# Fitting a minibinder to coronafacic acid synthetase

A phenylalanine sits on a loop of bacterial coronafacic acid synthetase, amid a patch of oily and polar side chains. That patch is the site for an 81-residue helical minibinder.

Target sequence, possibly one domain of the protein: MTMQSDKQSVIERIKKIVATQLDVDIPIDQIGNEDGFLSAIGVDSIGFIELRYQCEAEFDIKVKDEDFTPKNFLNCETLSAFILGKKETSKI

Starting binder: LSGKTEEELQELAFEVVTSVLPLLEEVRAVAAKNPGDGEIVREYVRRLLAHKARADALLAEIREAIAEVAEEEARREAGNN

A model of the two together, with the target as the first chain:
């Protein structure tokens, strides 16, 4: 059993970042896993940049410019999959 | 925005987002190198805020376009039962 591979835990930590760090007015329990950060939640330009930063710090990963893409950063579901993939291929 | 798919709109949105990053980094660098020089820092902040305002306005238009594409897809699927 490892907490590192728990996708639901990663999703909840992403939702906390979104609700508390990105200057959006949405309660954490109203953020759906497949709500688009842009289309449904309304994250602005600086908010996406902050989301990248906070994910790097929270999950101890590196998000290269080539990984900062709409497919990876579409919603909590896709972002958590990207993060877990980075952690599996990157052993510190 | 005419005729674009949702995937193309999402890609355009990320180009808009990433255009802000260099200006933000310039403000932070100038402020760190020139403590107490408010004139130069103020000029870079002004440029950043102007670009951010344009970027976020474009993002708002892109959000509306995505919603229109999603509504058109929903109507088409309902008619294709």

Every structure and outcome here comes from computer prediction, with nothing measured in a lab.

The loop phenylalanine is the target's Phe68. The binder's first helix lies across it and the target's Phe48, Ile49 and Pro70, while the second meets the target's Leu38, Ser39, Asp44, Ser45 and Ile46. All edits are to the binder, and each variant is compared with the working design, the best so far.

## 1. What do Thr18→Phe, Ala67→Leu and Glu73→Arg do together?

Result: The variant ranks higher and becomes the working design. Thr18 touched only the target's Phe68, whereas Phe18 also reaches its Asp65. Leu67 meets the target's Ser39, where alanine had no steady contact, and position 73 stays off the interface.

Elsewhere, the binder's Val20, Arg28 and Leu48 gain contacts with the target's Ser45, Tyr53 and Ile46, respectively, while its Val17 loses Ser45 and its Leu59 loses Leu38. Broader coverage may help, but no single edit can take the credit.

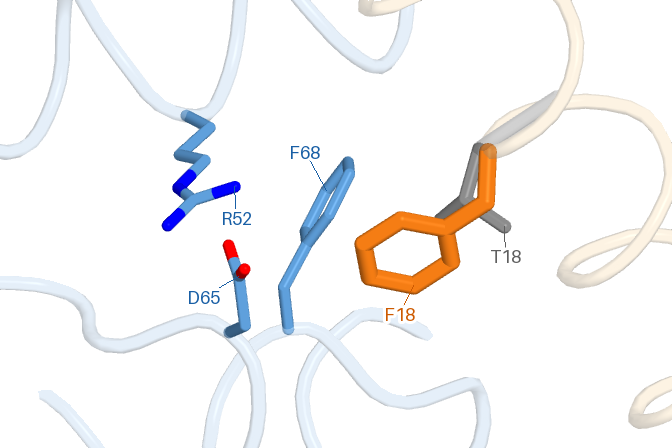
Thr18→Phe beside the target's Arg52, Asp65 and Phe68, with the old side chain gray, the new one orange and target residues blue. Only one of the repeated predictions is pictured each time, with dashes for its possible hydrogen bonds; some don't hold up in repeat predictions, and the text doesn't count them.

## 2. How does Phe14→Lys fare in the first helix?

Result: Predicted binding is much weaker. The binder's Phe14 nestles among the target's Phe48, Phe68, Thr69, Pro70 and Phe73, and lysine keeps only Pro70. A flexible, charged chain is probably a poor substitute for a flat ring in this aromatic pocket.

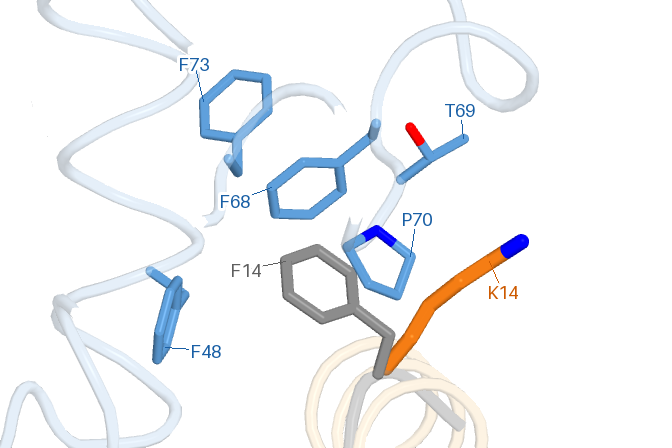
Phe14→Lys with the target's Phe48, Phe68, Thr69, Pro70 and Phe73.

## 3. What follows from Glu11→Gln, Phe14→Ala and Leu24→Phe?

Result: This variant ranks far lower. Gln11 still touches the target's Pro70, and Phe24 adds the target's Tyr53 to leucine's contact with Ile49. Ala14, however, retains only Pro70. The emptied pocket is the likeliest cause, given variant 2, though the edits are not separated.

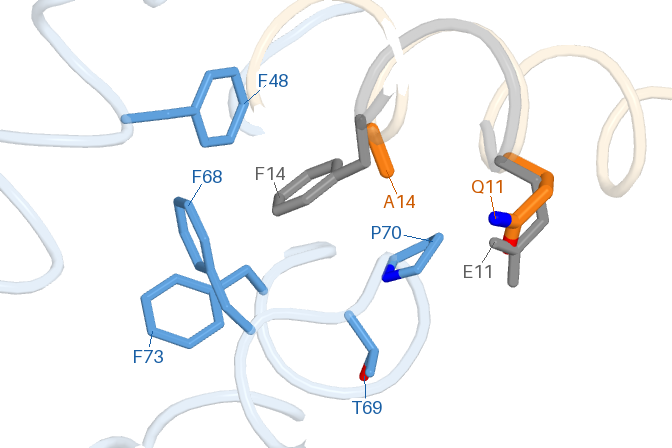
Phe14→Ala and Glu11→Gln with the target's Phe48, Phe68, Thr69, Pro70 and Phe73.

## 4. What about Asn34→Tyr, in a binder loop?

Result: Predicted binding is about the same, and the edit is not kept. Neither residue makes steady contact with the target, so the added ring presumably has nothing to grip.

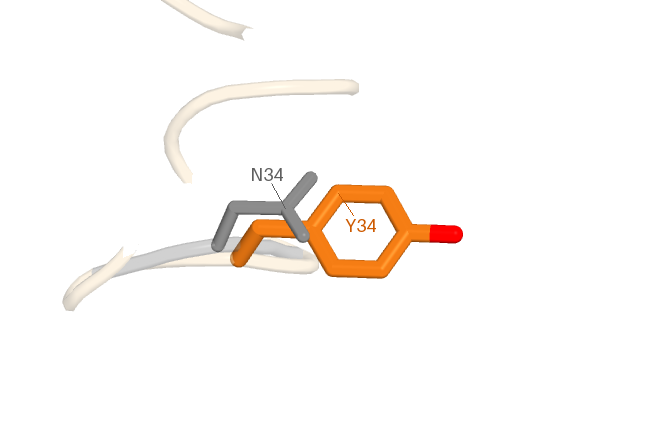
Asn34→Tyr, with no target residue near enough to draw.

## 5. How does the interface respond to Phe18→Arg?

Result: The ranking is essentially unchanged, so Phe18 stays. Arginine trades the ring's contacts with the target's Asp65 and Phe68 for a hydrogen bond to the Phe68 backbone. The binder's Val20, Leu24 and Leu48 also lose contacts with the target's Ser45, Ile49 and Ile46, respectively. Position 18 seems to accept quite different chemistries.

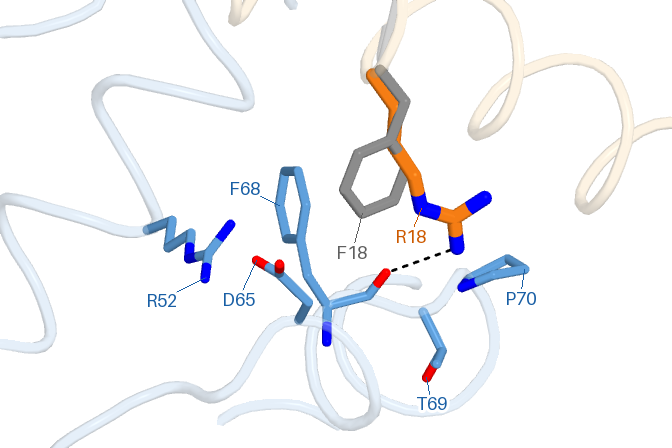
Phe18→Arg with the target's Arg52, Asp65, Phe68, Thr69 and Pro70.

## 6. Where do Glu11→Phe, Lys52→Trp and Arg63→Leu lead?

Result: The predicted effect is strongly negative, and the binder can no longer be placed with confidence. In the working design, Glu11 touches the target's Pro70, Lys52 forms a salt bridge with its Asp44 and rests against Ile46, and Arg63 hydrogen-bonds to the backbone of its Leu38 and Ser39. The oily replacements cannot reproduce those polar links, although the blame cannot be divided.

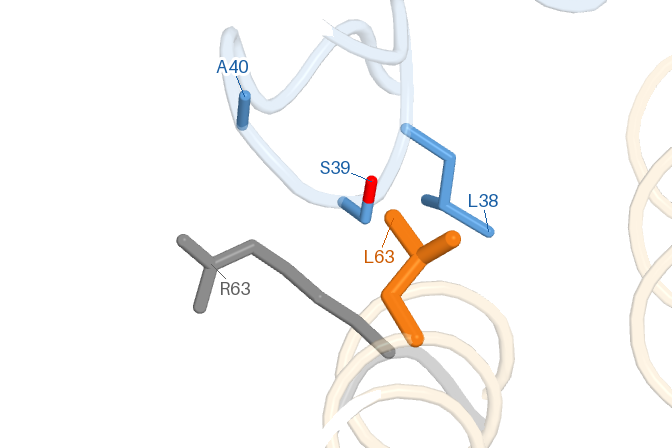
Arg63→Leu, laid onto the earlier design's pose, with the target's Leu38, Ser39 and Ala40.

## 7. What does Leu59→Pro do in the second helix?

Result: The binder is predicted to bind far more weakly, with no reliable placement. Leu59 lies against the target's Asp44 and Ser45. Proline is shorter and lacks the backbone hydrogen that helices rely on, so it may both remove that contact and distort the helix.

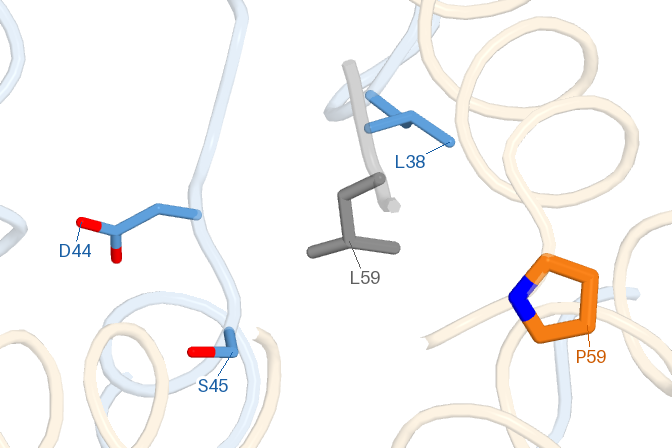
Leu59→Pro, laid onto the earlier design's pose, with the target's Leu38, Asp44 and Ser45.

## 8. What is the effect of Asp56→Glu?

Result: The edit is expected to reduce affinity sharply, and the docking becomes uncertain. The binder's Asp56 hydrogen-bonds to both the side chain and backbone of the target's Ser45, despite sitting against the like-charged Asp44. Glutamate keeps the charge but adds a carbon, which suggests that these bonds depend on exact reach.

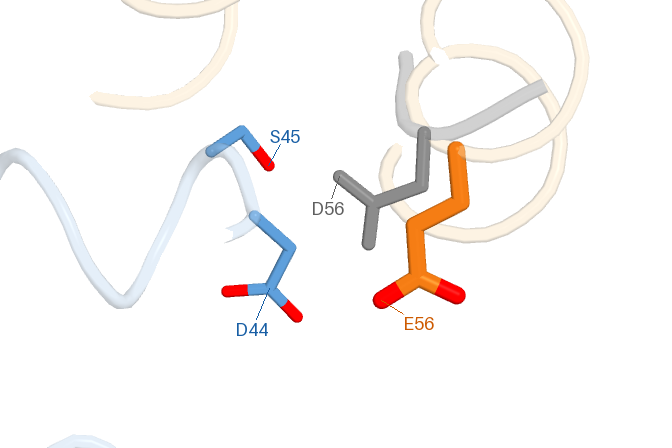
Asp56→Glu with the target's Asp44 and Ser45.

## 9. How do Leu21→Ser, Asp56→Thr and Leu59→Lys combine?

Result: The variant falls far below the working design and has no dependable bound position. Leu21 had covered the target's Ile49, while Asp56 and Leu59 had met its Asp44 and Ser45. Losing two oily side chains and the hydrogen-bonding carboxylate disturbs both helices' contacts, and any of these edits could contribute.

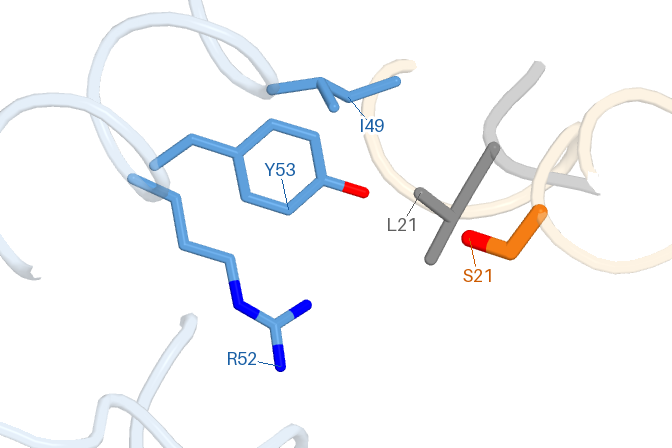
Leu21→Ser, laid onto the earlier design's pose, with the target's Ile49, Arg52 and Tyr53.

## 10. What happens with Arg63→Ile?

Result: Predicted binding is far weaker, and the arrangement of the complex is unclear. Arginine lies along the target's Leu38 and Ser39 and donates hydrogen bonds to their backbone. Isoleucine has neither the length nor the donors, which probably explains why this edit is so costly by itself.

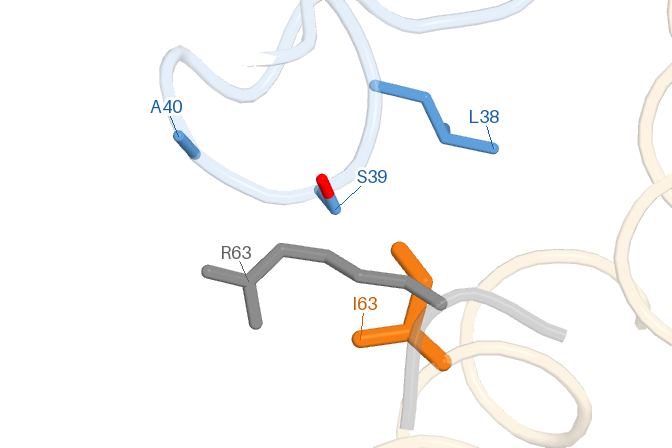
Arg63→Ile with the target's Leu38, Ser39 and Ala40.

## 11. And Arg28→Ile, Leu48→Trp and Arg63→Gln?

Result: Together they rank much lower, leaving no trustworthy model of the complex. The binder's Arg28 had formed a salt bridge with the target's Glu50 and touched its Tyr53, and the binder's Leu48 had met Ile46. Glutamine can donate hydrogen bonds, but it is neutral and shorter than Arg63, so it may miss the target's backbone. The lost salt bridge or the bulky tryptophan could also be responsible.

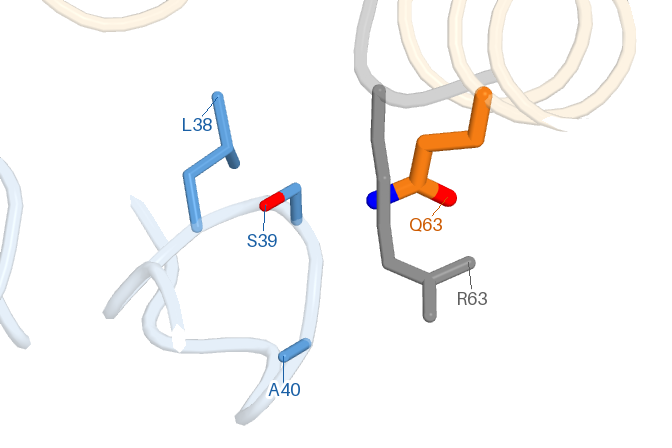
Arg63→Gln with the target's Leu38, Ser39 and Ala40.

## 12. What does reversing a charge with Asp56→Arg do?

Result: The predicted effect is heavily negative, with no settled placement. A positive charge might seem to suit the target's Asp44, but arginine cannot accept hydrogen bonds from the target's Ser45 as aspartate does. Taken with variant 8, this suggests that a short acceptor matters more here than relieving repulsion.

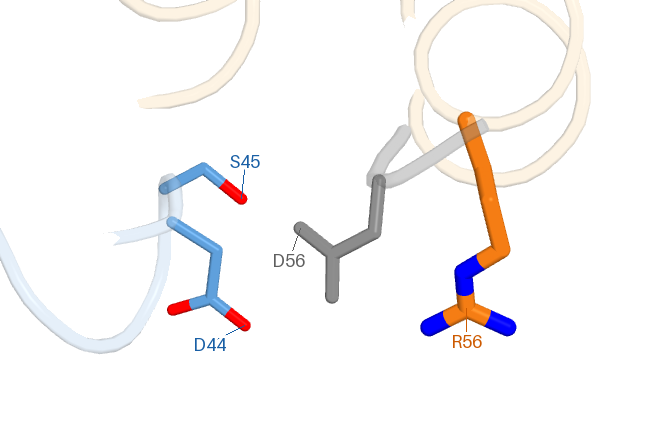
Asp56→Arg with the target's Asp44 and Ser45.

## 13. How does Leu21→Phe compare?

Result: It ranks lower. The ring keeps leucine's contact with the target's Ile49 and adds Tyr53, but the binder's Leu48 loses the target's Ile46. The extra bulk may shift how the helices sit, so a new contact need not mean a better fit.

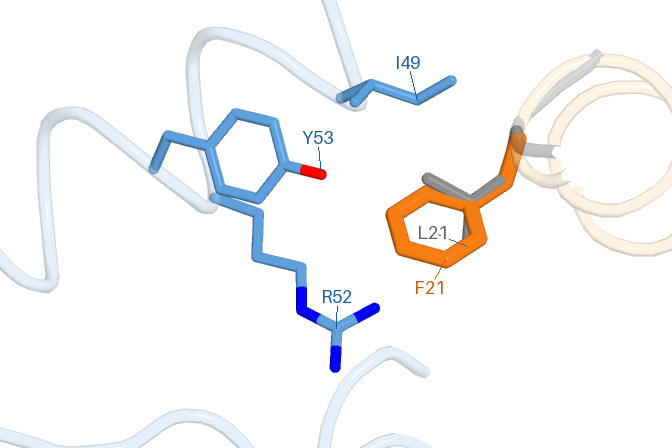
Leu21→Phe with the target's Ile49, Arg52 and Tyr53.

## 14. What comes of Gln10→Lys, Glu11→Asp and Leu21→Ile?

Result: Predicted affinity hardly moves, and none of the edits is kept. Lys10 adds the target's Leu74 to glutamine's contact with Pro70, while the shorter Asp11 only grazes Pro70. Ile21 still covers the target's Ile49, though the binder's Val20 loses Ser45. A leucine-sized side chain appears acceptable at 21, unless opposing effects cancel.

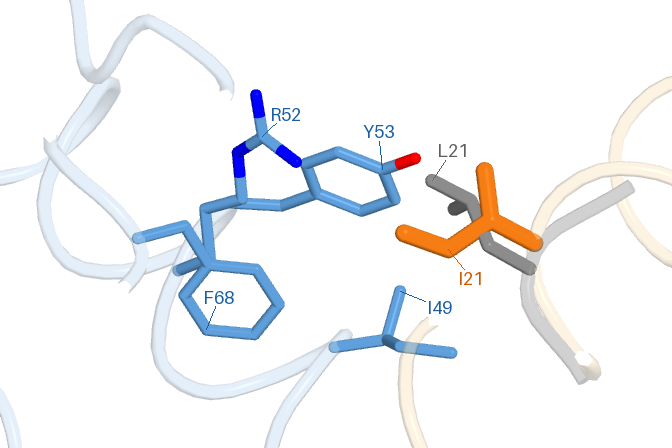
Leu21→Ile with the target's Ile49, Arg52, Tyr53 and Phe68.

## 15. What does Pro22→Glu change in the first helix?

Result: The variant is predicted to bind more tightly and becomes the working design. Neither residue steadily touches the target, and the binder's Leu24 and Leu48 lose their contacts with the target's Ile49 and Ile46, so contacts do not explain the gain. Removing proline may allow a more regular helix.

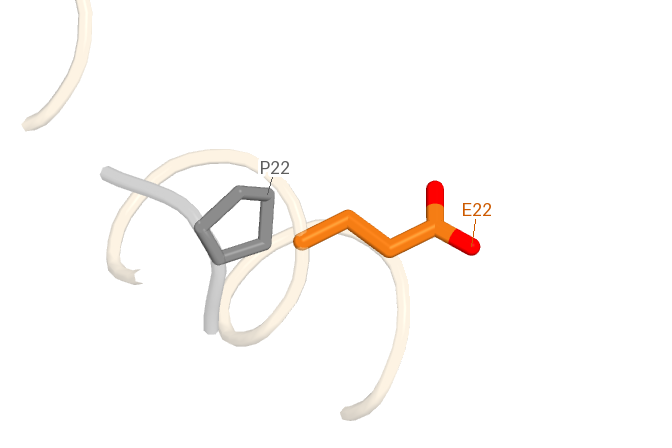
Pro22→Glu, with no target residue close enough to appear.

## 16. How is Phe14→Glu received?

Result: The variant ranks far lower, and its binding position is uncertain. A carboxylate replaces the ring that sat among the target's Phe48, Phe68, Thr69, Pro70 and Phe73. Both charges have now fared poorly here, as did the variant with alanine, pointing to a need for hydrophobic bulk.

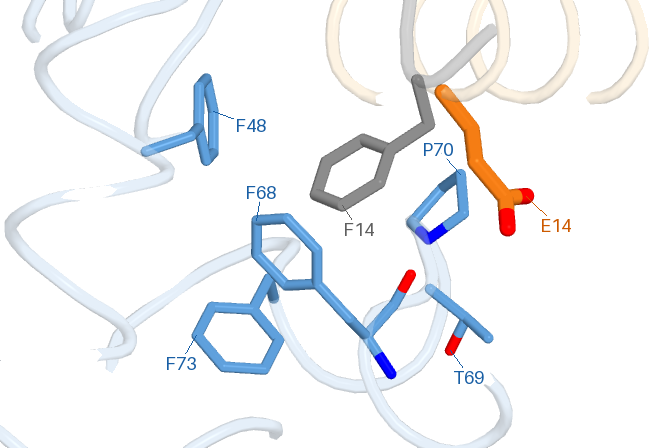
Phe14→Glu with the target's Phe48, Phe68, Thr69, Pro70 and Phe73.

## 17. What do Phe18→Ile, Ile66→Glu and Leu67→Phe add up to?

Result: They are expected to reduce affinity. Ile18 keeps the target's Phe68 but loses Asp65, and Phe67 loses leucine's contact with the target's Ser39. Position 66 only brushes the target's Leu38 and Ser39, before and after. The binder's Arg63 gains a hydrogen bond to the target's Ala40 backbone, evidently too little to compensate. Which edit costs most is unresolved.

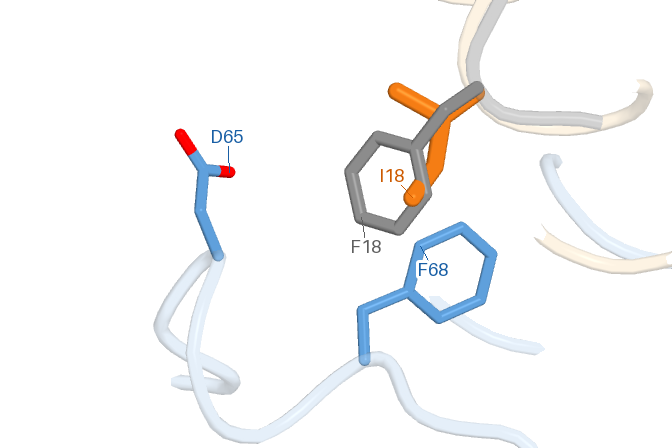
Phe18→Ile with the target's Asp65 and Phe68.

## 18. What does reversing a charge with Glu25→Arg do?

Result: The edit is expected to enhance affinity and joins the working design. Glu25 had no steady target contact, whereas arginine reaches the target's Asp65 and forms a salt bridge. It also comes near the target's like-charged Arg52, but the attraction apparently outweighs the repulsion.

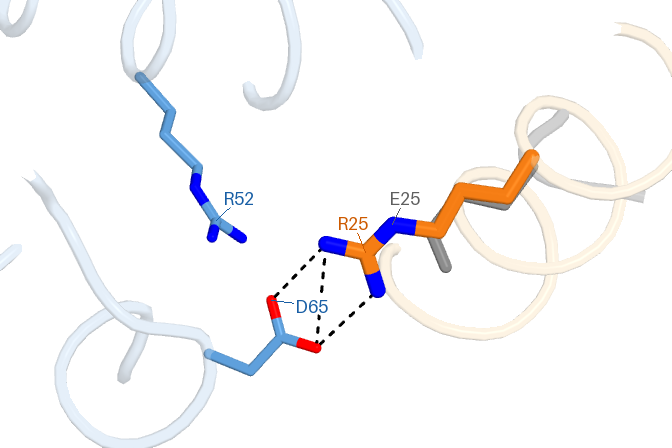
Glu25→Arg with the target's Arg52 and Asp65.

## 19. What difference does Phe18→Val make?

Result: The two designs rank about level, and Phe18 is retained. Valine loses the target's Asp65 and only skims its Phe68, while the binder's Gln10 loses the target's Pro70. As in variant 5, the ring seems dispensable, which cautions against crediting it for variant 1.

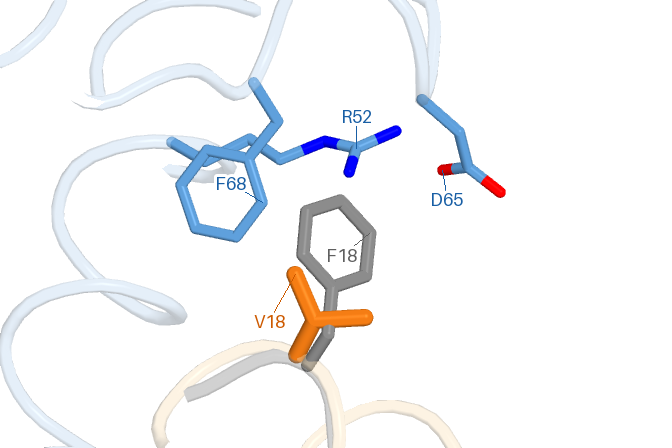
Phe18→Val with the target's Arg52, Asp65 and Phe68.

## The resulting design

Variant 18 is the best overall, carrying Thr18→Phe, Pro22→Glu, Glu25→Arg, Ala67→Leu and Glu73→Arg. It ranks far higher than the start, and its interface is predicted with confidence.

Final binder: LSGKTEEELQELAFEVVFSVLELLREVRAVAAKNPGDGEIVREYVRRLLAHKARADALLAEIREAILEVAEERARREAGNN

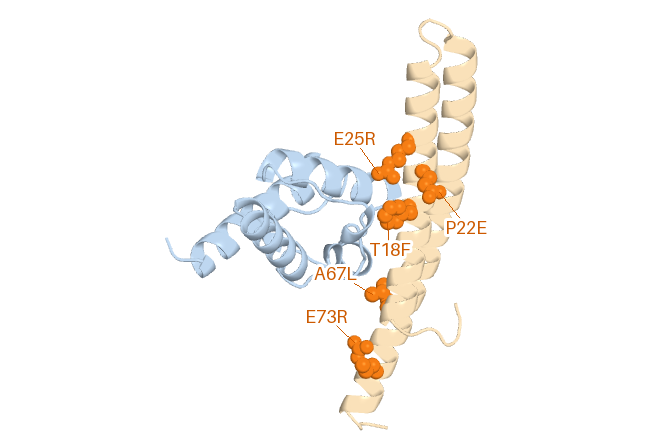
The whole final complex, with the target pale blue, the binder pale orange and side chains that differ from the start as orange spheres.

## What this target wants

On the binder's first helix, the predictions favor phenylalanine at 14, filling the pocket around the target's Phe48, Phe68 and Phe73. They also favor a leucine-sized side chain at 21 over the target's Ile49, glutamate over proline at 22, and arginine at 25 to pair with the target's Asp65. Position 18 is permissive.

On the second helix, they favor aspartate at 56 for the target's Ser45, leucine at 59 beside it, and arginine at 63 for the backbone of the target's Leu38 and Ser39. The binder's Lys52 and Leu67 meet the target's Asp44 and Ser39, respectively, but neither is tested alone.

The predictions argue against charge at 14, an aromatic ring at 21, a longer side chain at 56, a short oily one at 63, and proline within the contacting helices.